Biochemist: Which surface does this antibody Fv cover on its target, an MPN domain-containing protein from Sphingobium?

The target sequence is: MPFQANCELGAVDLYDAQGLLIERITLIGDHHSLAIDLAHLVPRLLACPCRTVILHHSHPSGRAEPSEADIAATRAVAGLLRLFGMQLHDHVIVGAQARFSFRGEGLI

The starting binder is: VH: QVQLVESGGGLIQPGGSLRLSCAVSGFTVSRYDMTWVRQAPGKGLEWVSVILLFGETYYADSVVGRFTISRDNSKNTLYLQMNSLRAEDTAVYYCASDSPFPGSFFGLAYWGQGTLVTVSS VL: DIQMTQSPSTLSASVGDRVTITCRASQSISNYLAWYQQKPGKAPKLLIYDASSLQSGVPSRFSGSGSGTEFTLTISSLQPDDFATYYCQQYYSPDSLTFGQGTKVDIK

Computed backbone of the complex, before any changes:
Amino acid sequence: MPFQANCELGAVDLYDAQGLLIERITLIGDHHSLAIDLAHLVPRLLACPCRTVILHHSHPSGRAEPSEADIAATRAVAGLLRLFGMQLHDHVIVGAQARFSFRGEGLI
Amino acid sequence: QVQLVESGGGLIQPGGSLRLSCAVSGFTVSRYDMTWVRQAPGKGLEWVSVILLFGETYYADSVVGRFTISRDNSKNTLYLQMNSLRAEDTAVYYCASDSPFPGSFFGLAYWGQGTLVTVSS
Amino acid sequence: DIQMTQSPSTLSASVGDRVTITCRASQSISNYLAWYQQKPGKAPKLLIYDASSLQSGVPSRFSGSGSGTEFTLTISSLQPDDFATYYCQQYYSPDSLTFGQGTKVDIK
Repeated sequence: MPFQANCELGAVDLYDAQGLLIERITLIGDHHSLAIDLAHLVPRLLACPCRTVILHHSHPSGRAEPSEADIAATRAVAGLLRLFGMQLHDHVIVGAQARFSFRGEGLI
Repeated sequence: QVQLVESGGGLIQPGGSLRLSCAVSGFTVSRYDMTWVRQAPGKGLEWVSVILLFGETYYADSVVGRFTISRDNSKNTLYLQMNSLRAEDTAVYYCASDSPFPGSFFGLAYWGQGTLVTVSS
Repeated sequence: DIQMTQSPSTLSASVGDRVTITCRASQSISNYLAWYQQKPGKAPKLLIYDASSLQSGVPSRFSGSGSGTEFTLTISSLQPDDFATYYCQQYYSPDSLTFGQGTKVDIK
């Protein structure tokens, strides 16, 4: 399976207590995105006076419904952020024909 | 502090080309979905095009193949290249963005003043 | 494309009246709907996002409700500043961010 040829794009947006965007961390997603994301994410969280996080995720297929893997990864990131005293405000998924907000749909 | 300023409108003959610019201040143009919306004289709002956070572009059926949305992050500017212009493209063109502050999908929170494009022989 | 139909197209009302405008989508758009106000010669102004959330700086006499295919904008007590044209817009499908045709609110 050519996972790199069909990589999903993502970003982690880090906001301060006043809601100003401090940093955007760009991700290239595959089946192992969470493990790779942790290796790049933790040093940035340690360096950042951030309070609030939004995950952004693009689906190449054009659909926006989260997979079981997306839900599990979102919950894992939410748990990690709580350890740093932060909150996952939302995870938004965007495809050509649909958008999906985890918060808006009651999943977080 | 947020300001969107359109320019590049004017009078053009059918079949001609124009490039609209939207100068953005108060936020970084690549951070948000950026949208063009038009309004023909005496008519309602019509969505024209969007460029999404990750660079995907979409167009209304009435303009696809003729218009191209783009952005230049170094100039913090959104563009609309309009080719093969027709009389029905006559409108005030607005650039707009969703909220620059955290939220899922906040609608179009910021709008420019608009620039008039008139396509007439 | 998702069609957005507003009703009525025009209404006449007096200061103090309760005004209700409806917007119907041709398919479910969840709650991904915004309401805008536009006065002649001016750019539109966002009033309501996510069907029911009031934008900052918008008076509390404005409220929104609905989900799925039917949505309502309500002005609880019409003020002189509220005579304008109102538009709904769906942003569920990024490839067709369609507006309703508008509702003009005129003074009686």

Structural biologist: Mostly strands and their adjoining loops. I'll prefix the binder's heavy and light residues with H: and L:, leaving target residues bare. Numbering is sequential along each chain. The heavy chain covers L9, Y15, L21, H56 and V92, with H:D33 forming a salt bridge to R99. The light chain follows A96 through S101 and reaches helical E105. Every binding verdict comes from a computed assessment of a predicted structure, not from measurement.

Biochemist: Does combining Y to S at position H:32, F to R at H:105 and D to N at L:95 push affinity up or down?

Structural biologist: Up, in the prediction, so this candidate becomes the parent sequence. H:105 trades packing against V92, R99 and S101 for a salt bridge to D90 and a hydrogen bond to S101. L:N95 adds a hydrogen bond to A96's backbone, while H:32 makes no lasting contact either way. The new polar pairings plausibly help, but no edit is isolated.

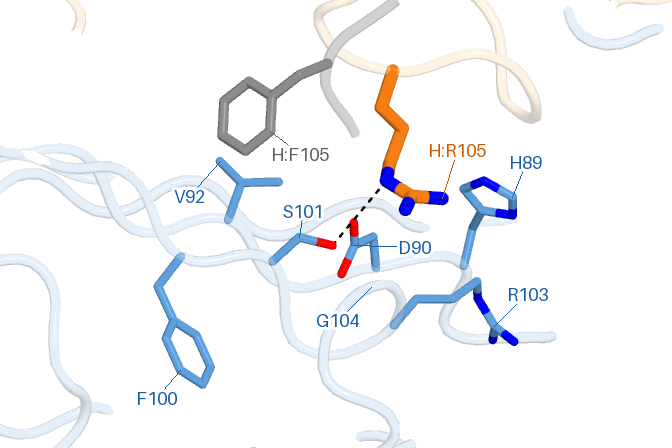
F to R at H:105 near D90, V92 and S101, with the old side chain gray, the new orange and target residues blue. In every panel, a dashed line is a polar contact in that particular model; the description keeps to bonds found in a majority of the models.

Biochemist: Could P to W at both H:100 and H:102 cost the binder some grip?

Structural biologist: Yes, the predicted grip loosens sharply, leaving no reliable pose. In the parent sequence, H:P100's backbone hydrogen-bonds to Y15, and H:P102 nestles against Y15, T52 and H89. Two tryptophans may crowd this spot or reshape the loop.

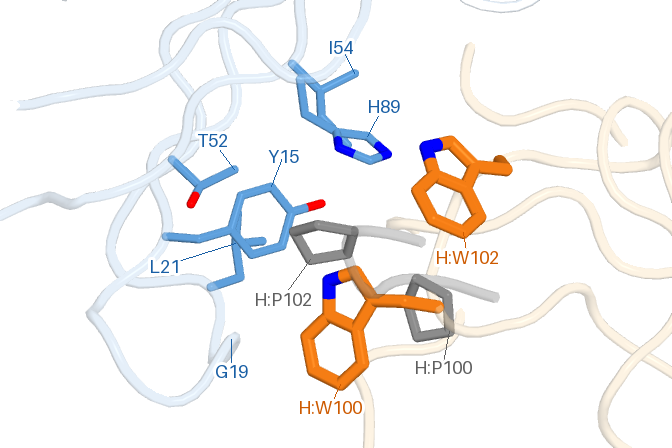
P to W at H:100 and H:102, overlaid on the parent pose near Y15, T52 and H89.

Biochemist: With Y to A at L:92 and L to F at L:97, would the binder hold more firmly?

Structural biologist: No, far less firmly, and the model cannot place it confidently. L:Y92 lies against A98 and pairs backbones with R99, which L:L97 only grazes. Losing the tyrosine ring may undermine that pairing, though the added phenylalanine could also interfere.

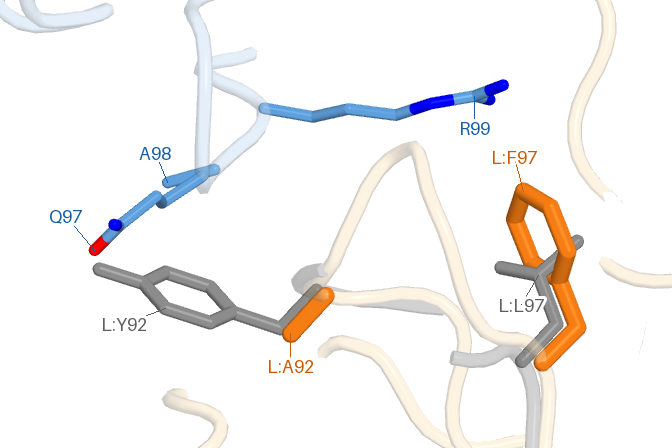
Y to A at L:92 and L to F at L:97, near A98 and R99.

Biochemist: Does the candidate with Y to F at H:58 and N to E at L:95 still hold as well?

Structural biologist: No, it is predicted to hold much less well, with no dependable pose. Both original residues meet A96. Removing a hydroxyl and replacing an amide with a longer acid may disturb the fit around that loop.

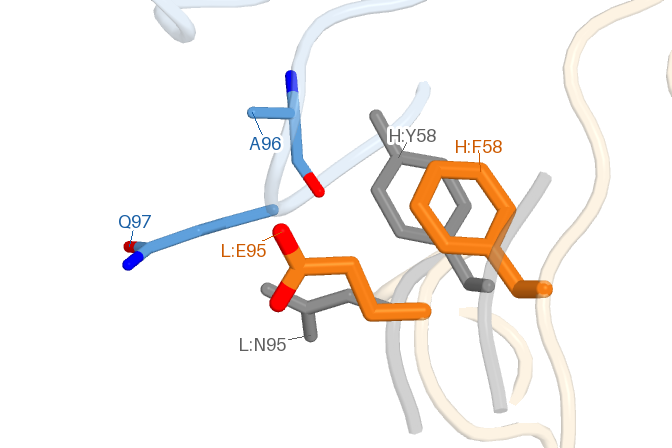
Y to F at H:58 and N to E at L:95, near A96 and Q97.

Biochemist: Which way does affinity move with R to E at H:31, G to Y at H:103 and F to E at H:106?

Structural biologist: Far down, as computed, and the placement is uncertain. The parent sequence rests H:R31 on L21, bonds H:G103's backbone to H89 and sets H:F106 against V92 and R99. Acids probably suit the hydrophobic contacts poorly, and tyrosine may restrict the loop.

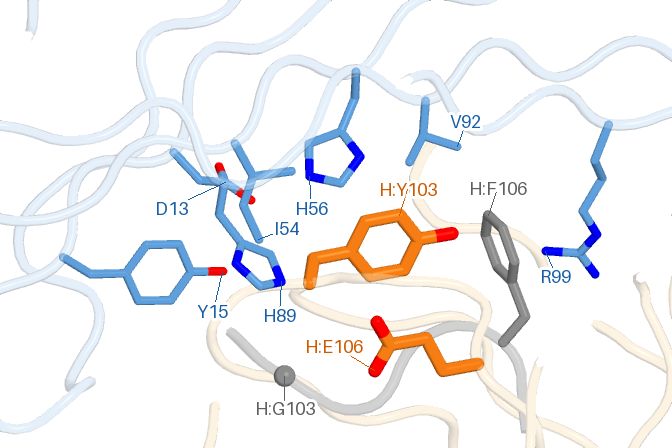
G to Y at H:103 and F to E at H:106, overlaid on the parent pose near H89, V92 and R99.

Biochemist: Could R to S at H:31 alone loosen the grip?

Structural biologist: Yes, the modelled grip loosens greatly. Arginine lies against L21, whereas serine scarcely reaches L21 or R24. The binder shifts, losing heavy-chain contacts with Y15 and A96. I infer that this position needs enough side chain to cover L21.

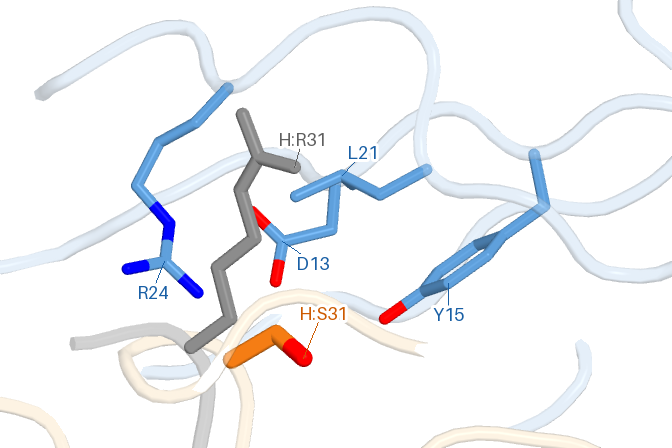
R to S at H:31, near L21 and R24.

Biochemist: Would P to I at H:100 with N to Y at L:95 give a firmer hold?

Structural biologist: No, a far weaker predicted hold, without a trustworthy pose. The original residues hydrogen-bond to Y15 and A96, respectively. Isoleucine removes proline's backbone constraint, and tyrosine may be too bulky beside A96. Either could be responsible.

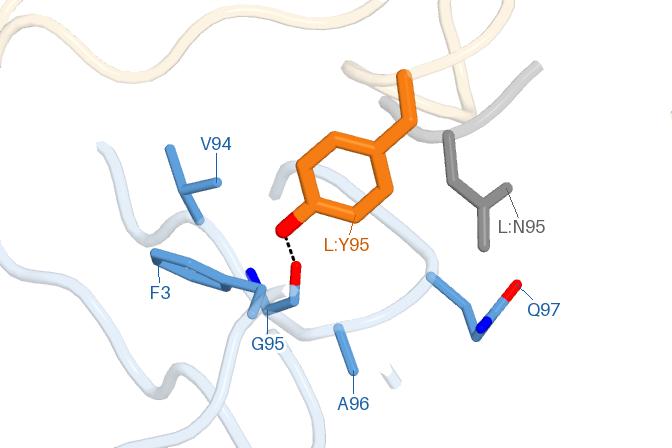
N to Y at L:95, near G95, A96 and Q97.

Biochemist: With Y to K at L:32, does the binder hold as well as before?

Structural biologist: No, much less well, and the prediction settles on no clear pose. Tyrosine leans on R99 and hydrogen-bonds to E105 and S101's backbone. Lysine might pair with E105, but it lacks the ring and would bring positive charge near R99.

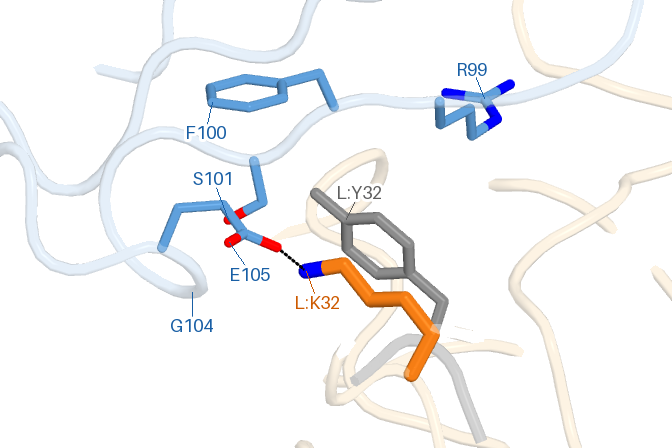
Y to K at L:32, near R99, S101 and E105.

Biochemist: What is your view of L to H at H:53, affinity up or down?

Structural biologist: Neither, it seems from the prediction, so the parent sequence stays. Histidine keeps the packing against target H56 and replaces packing against R24 with a hydrogen bond. However, H:S30 loses its own bond to R24, and H:R31 brings like charge close to it, so gains and losses may cancel.

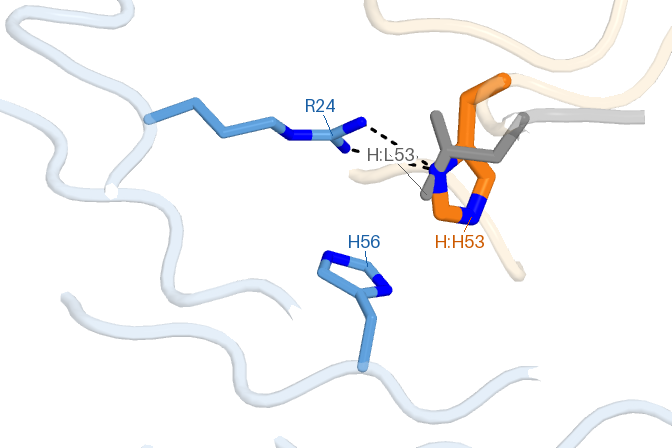
L to H at H:53, near target R24 and H56.

Biochemist: Could F to Y at H:54, P to A at H:100 and G to D at H:103 cost some grip?

Structural biologist: Yes, the computed grip loosens. Tyrosine gains hydrogen bonds to the target backbone at A11, H56 and H57, but leaves L9. The other edited positions lose their backbone bonds to Y15 and H89, and H:P102 slips off Y15 and T52. Those losses apparently outweigh the new bonds.

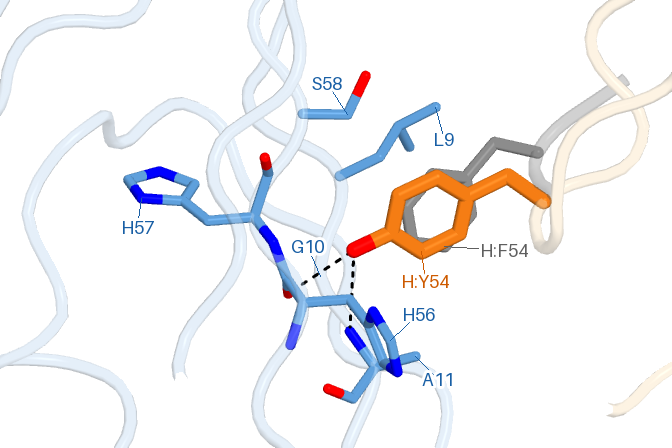
F to Y at H:54, near target L9, A11, H56 and H57.

Biochemist: Given P to R at H:102, S to V at L:93 and N to R at L:95, would it hold more firmly?

Structural biologist: No, less firmly in the model. H:R102 only skims the patch where proline fits closely. L:V93 still touches Q97 but, lacking a hydroxyl, loses the hydrogen bond. L:R95 keeps a bond to A96 but gives up the backbone pairing. Each loss may contribute.

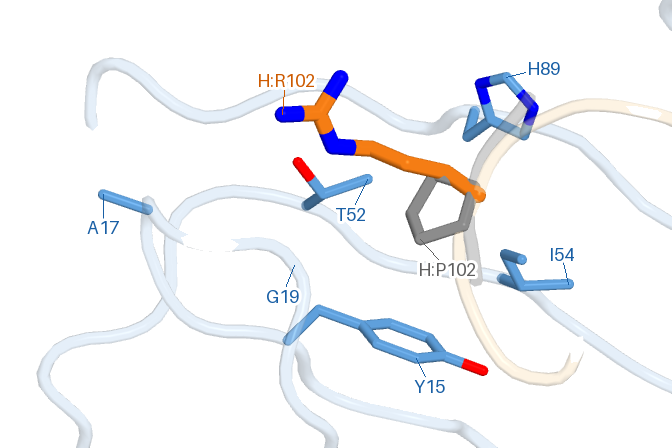
P to R at H:102, near Y15, T52 and H89.

Biochemist: Does the hold survive F to D at H:106 with N to D at L:95?

Structural biologist: No, it is predicted to weaken severely, with no credible pose. Aspartate removes the ring lying on V92 and R99. Because L:D95 is accommodated beside A96 in the starting binder, I suspect H:106 more, although the edits are not separated.

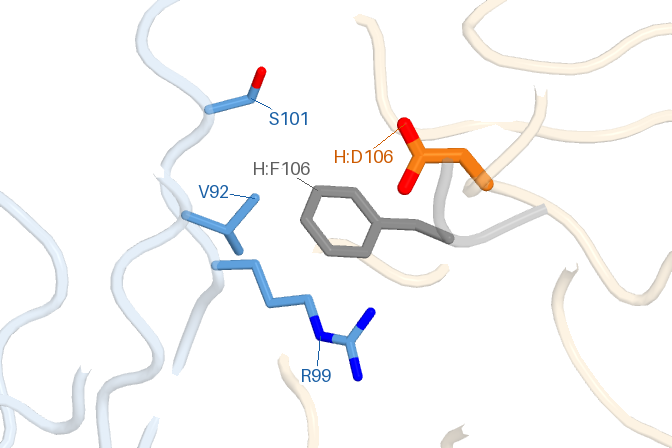
F to D at H:106, near V92, R99 and S101.

Biochemist: Do F to L at H:54 and G to E at H:103 raise or lower affinity?

Structural biologist: They raise predicted affinity, and this becomes the parent sequence. Leucine keeps the target's L9, G10, H56 and S58 covered, exchanging A11 for H57. H:E103 only brushes H89, whose bond to the binder's backbone passes to H:P102. H:E56 gains a bond to S58, while H:P100 loses its bond to Y15. The overall fit may improve, but neither edit can take sole credit.

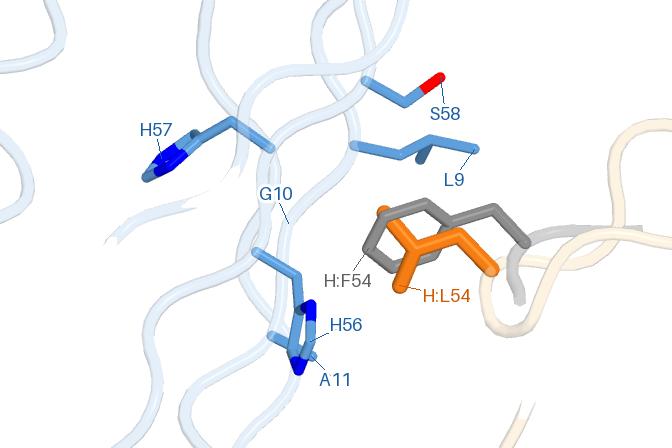
F to L at H:54, near target L9, G10, H56 and S58.

Biochemist: Might L to W at H:52, L to F at H:54 and F to E at H:106 weaken the grip?

Structural biologist: Yes, drastically, and no convincing pose is predicted. Phenylalanine at H:54 is tolerated in earlier candidates, so likelier causes are tryptophan crowding V94, where H:L52 sits, or glutamate replacing the ring against V92.

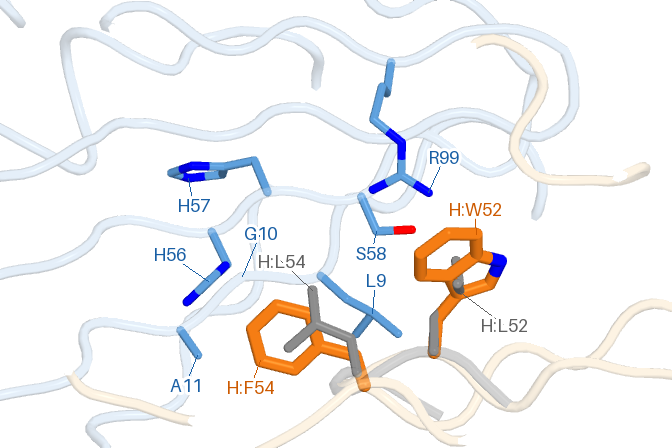
L to W at H:52 and L to F at H:54, overlaid on the parent pose near target L9, H56 and R99.

Biochemist: Would N to I at L:95 alone make it hold more firmly?

Structural biologist: No, far less firmly, as modelled. Asparagine bonds to A96's backbone through both its side chain and its main chain, while isoleucine hardly makes contact. H:Y58 also leaves A96, and L:S93 leaves Q97, suggesting that this small polar residue helps seat its neighbours.

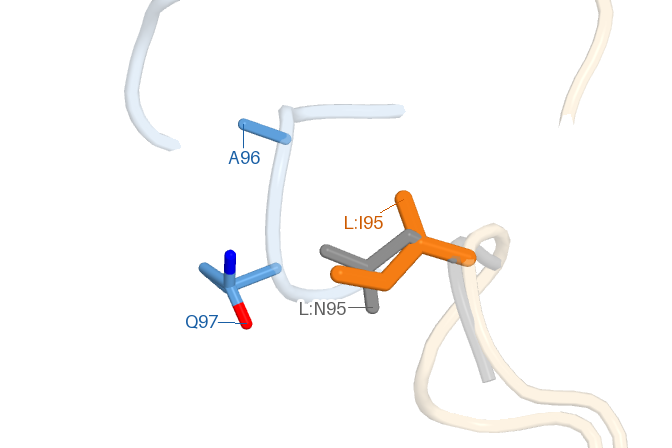
N to I at L:95, near A96 and Q97.

Biochemist: Does a candidate with E to N at H:56 and Y to L at L:32 hold equally well?

Structural biologist: No, it is expected to hold less well. Asparagine preserves the bond to S58, but leucine loses the bonds to S101 and E105 and only grazes R99. That points toward L:32, in line with the lysine result.

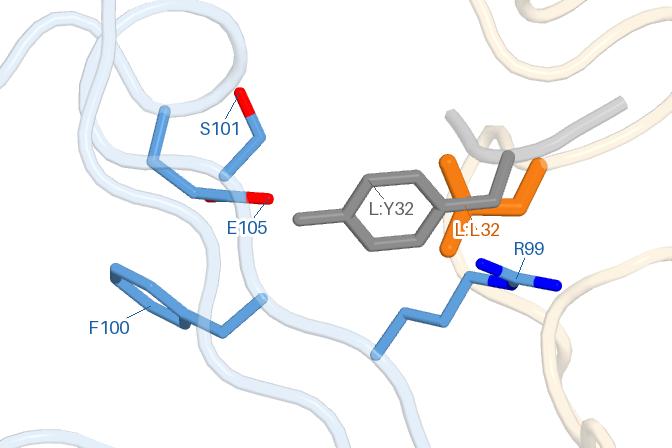
Y to L at L:32, near R99, S101 and E105.

Biochemist: Is affinity up or down with E to L at H:103, R to I at H:105 and S to Y at L:93?

Structural biologist: Steeply down in the prediction, with the pose unresolved. In the parent sequence, H:E103 brushes H89, H:R105 now rests against I54 and H89, and L:S93 bonds to Q97's backbone. Tyrosine may not fit there, or the two hydrophobic replacements may rearrange the heavy-chain loop.

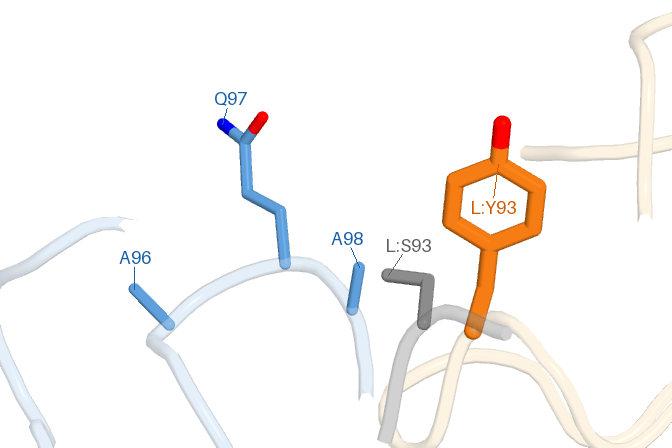
S to Y at L:93, near A96, Q97 and A98.

Biochemist: Could R to Y at H:31 cost any grip?

Structural biologist: No, the predicted grip tightens, and the edit is kept. Both residues lie against L21, so the contacts alone don't explain the gain. A ring may cover leucine better than flexible arginine does, which would fit short serine's poor showing.

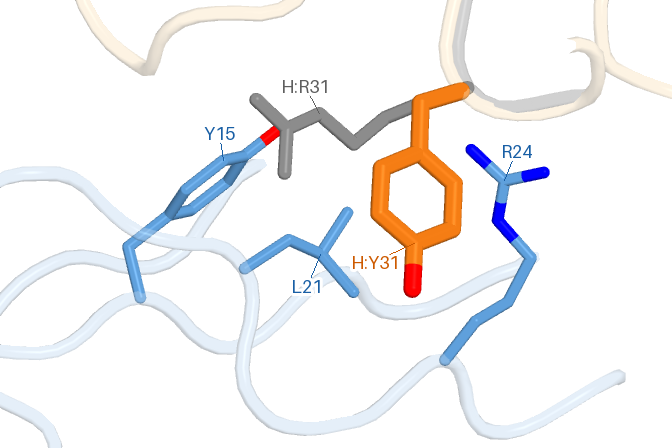
R to Y at H:31, near Y15, L21 and R24.

Biochemist: Which candidate is best overall?

Structural biologist: That one, predicted to bind far better than the start, with a confidently modelled interface. It carries H:Y31, H:S32, H:L54, H:E103, H:R105 and L:N95.

Its sequence is: VH: QVQLVESGGGLIQPGGSLRLSCAVSGFTVSYSDMTWVRQAPGKGLEWVSVILLLGETYYADSVVGRFTISRDNSKNTLYLQMNSLRAEDTAVYYCASDSPFPESRFGLAYWGQGTLVTVSS VL: DIQMTQSPSTLSASVGDRVTITCRASQSISNYLAWYQQKPGKAPKLLIYDASSLQSGVPSRFSGSGSGTEFTLTISSLQPDDFATYYCQQYYSPNSLTFGQGTKVDIK

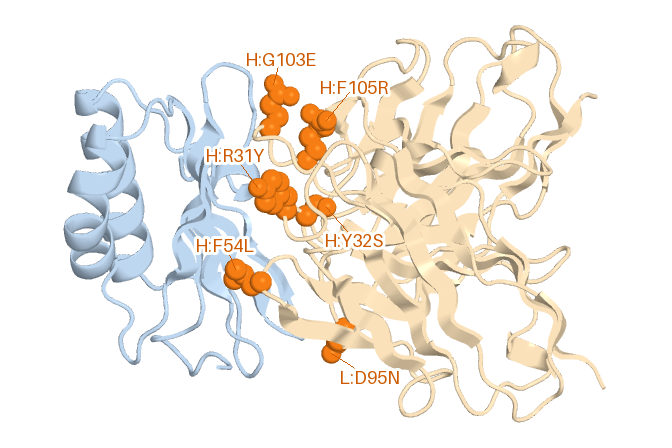
The final complex, with the target pale blue, the binder pale orange and side chains differing from the start as orange spheres.

Biochemist: So what does this target want from a binder?

Structural biologist: The predictions favor nonpolar packing from the heavy chain: tyrosine at H:31 on L21, leucines at H:52 to H:54 across the target's V94, H56 and L9, proline at H:102 by Y15, and phenylalanine at H:106 on V92. H:D33 retains its salt bridge to R99. From the light chain they favor precise hydrogen bonding: tyrosine at L:32 for S101 and E105, L:Y92's backbone against R99, and small polar L:S93 and L:N95 along Q97 and A96.

Single edits argue most clearly against serine at H:31, lysine at L:32 and isoleucine at L:95. With less certainty, combined edits argue against acids at H:106 and against replacing the prolines at H:100 and H:102.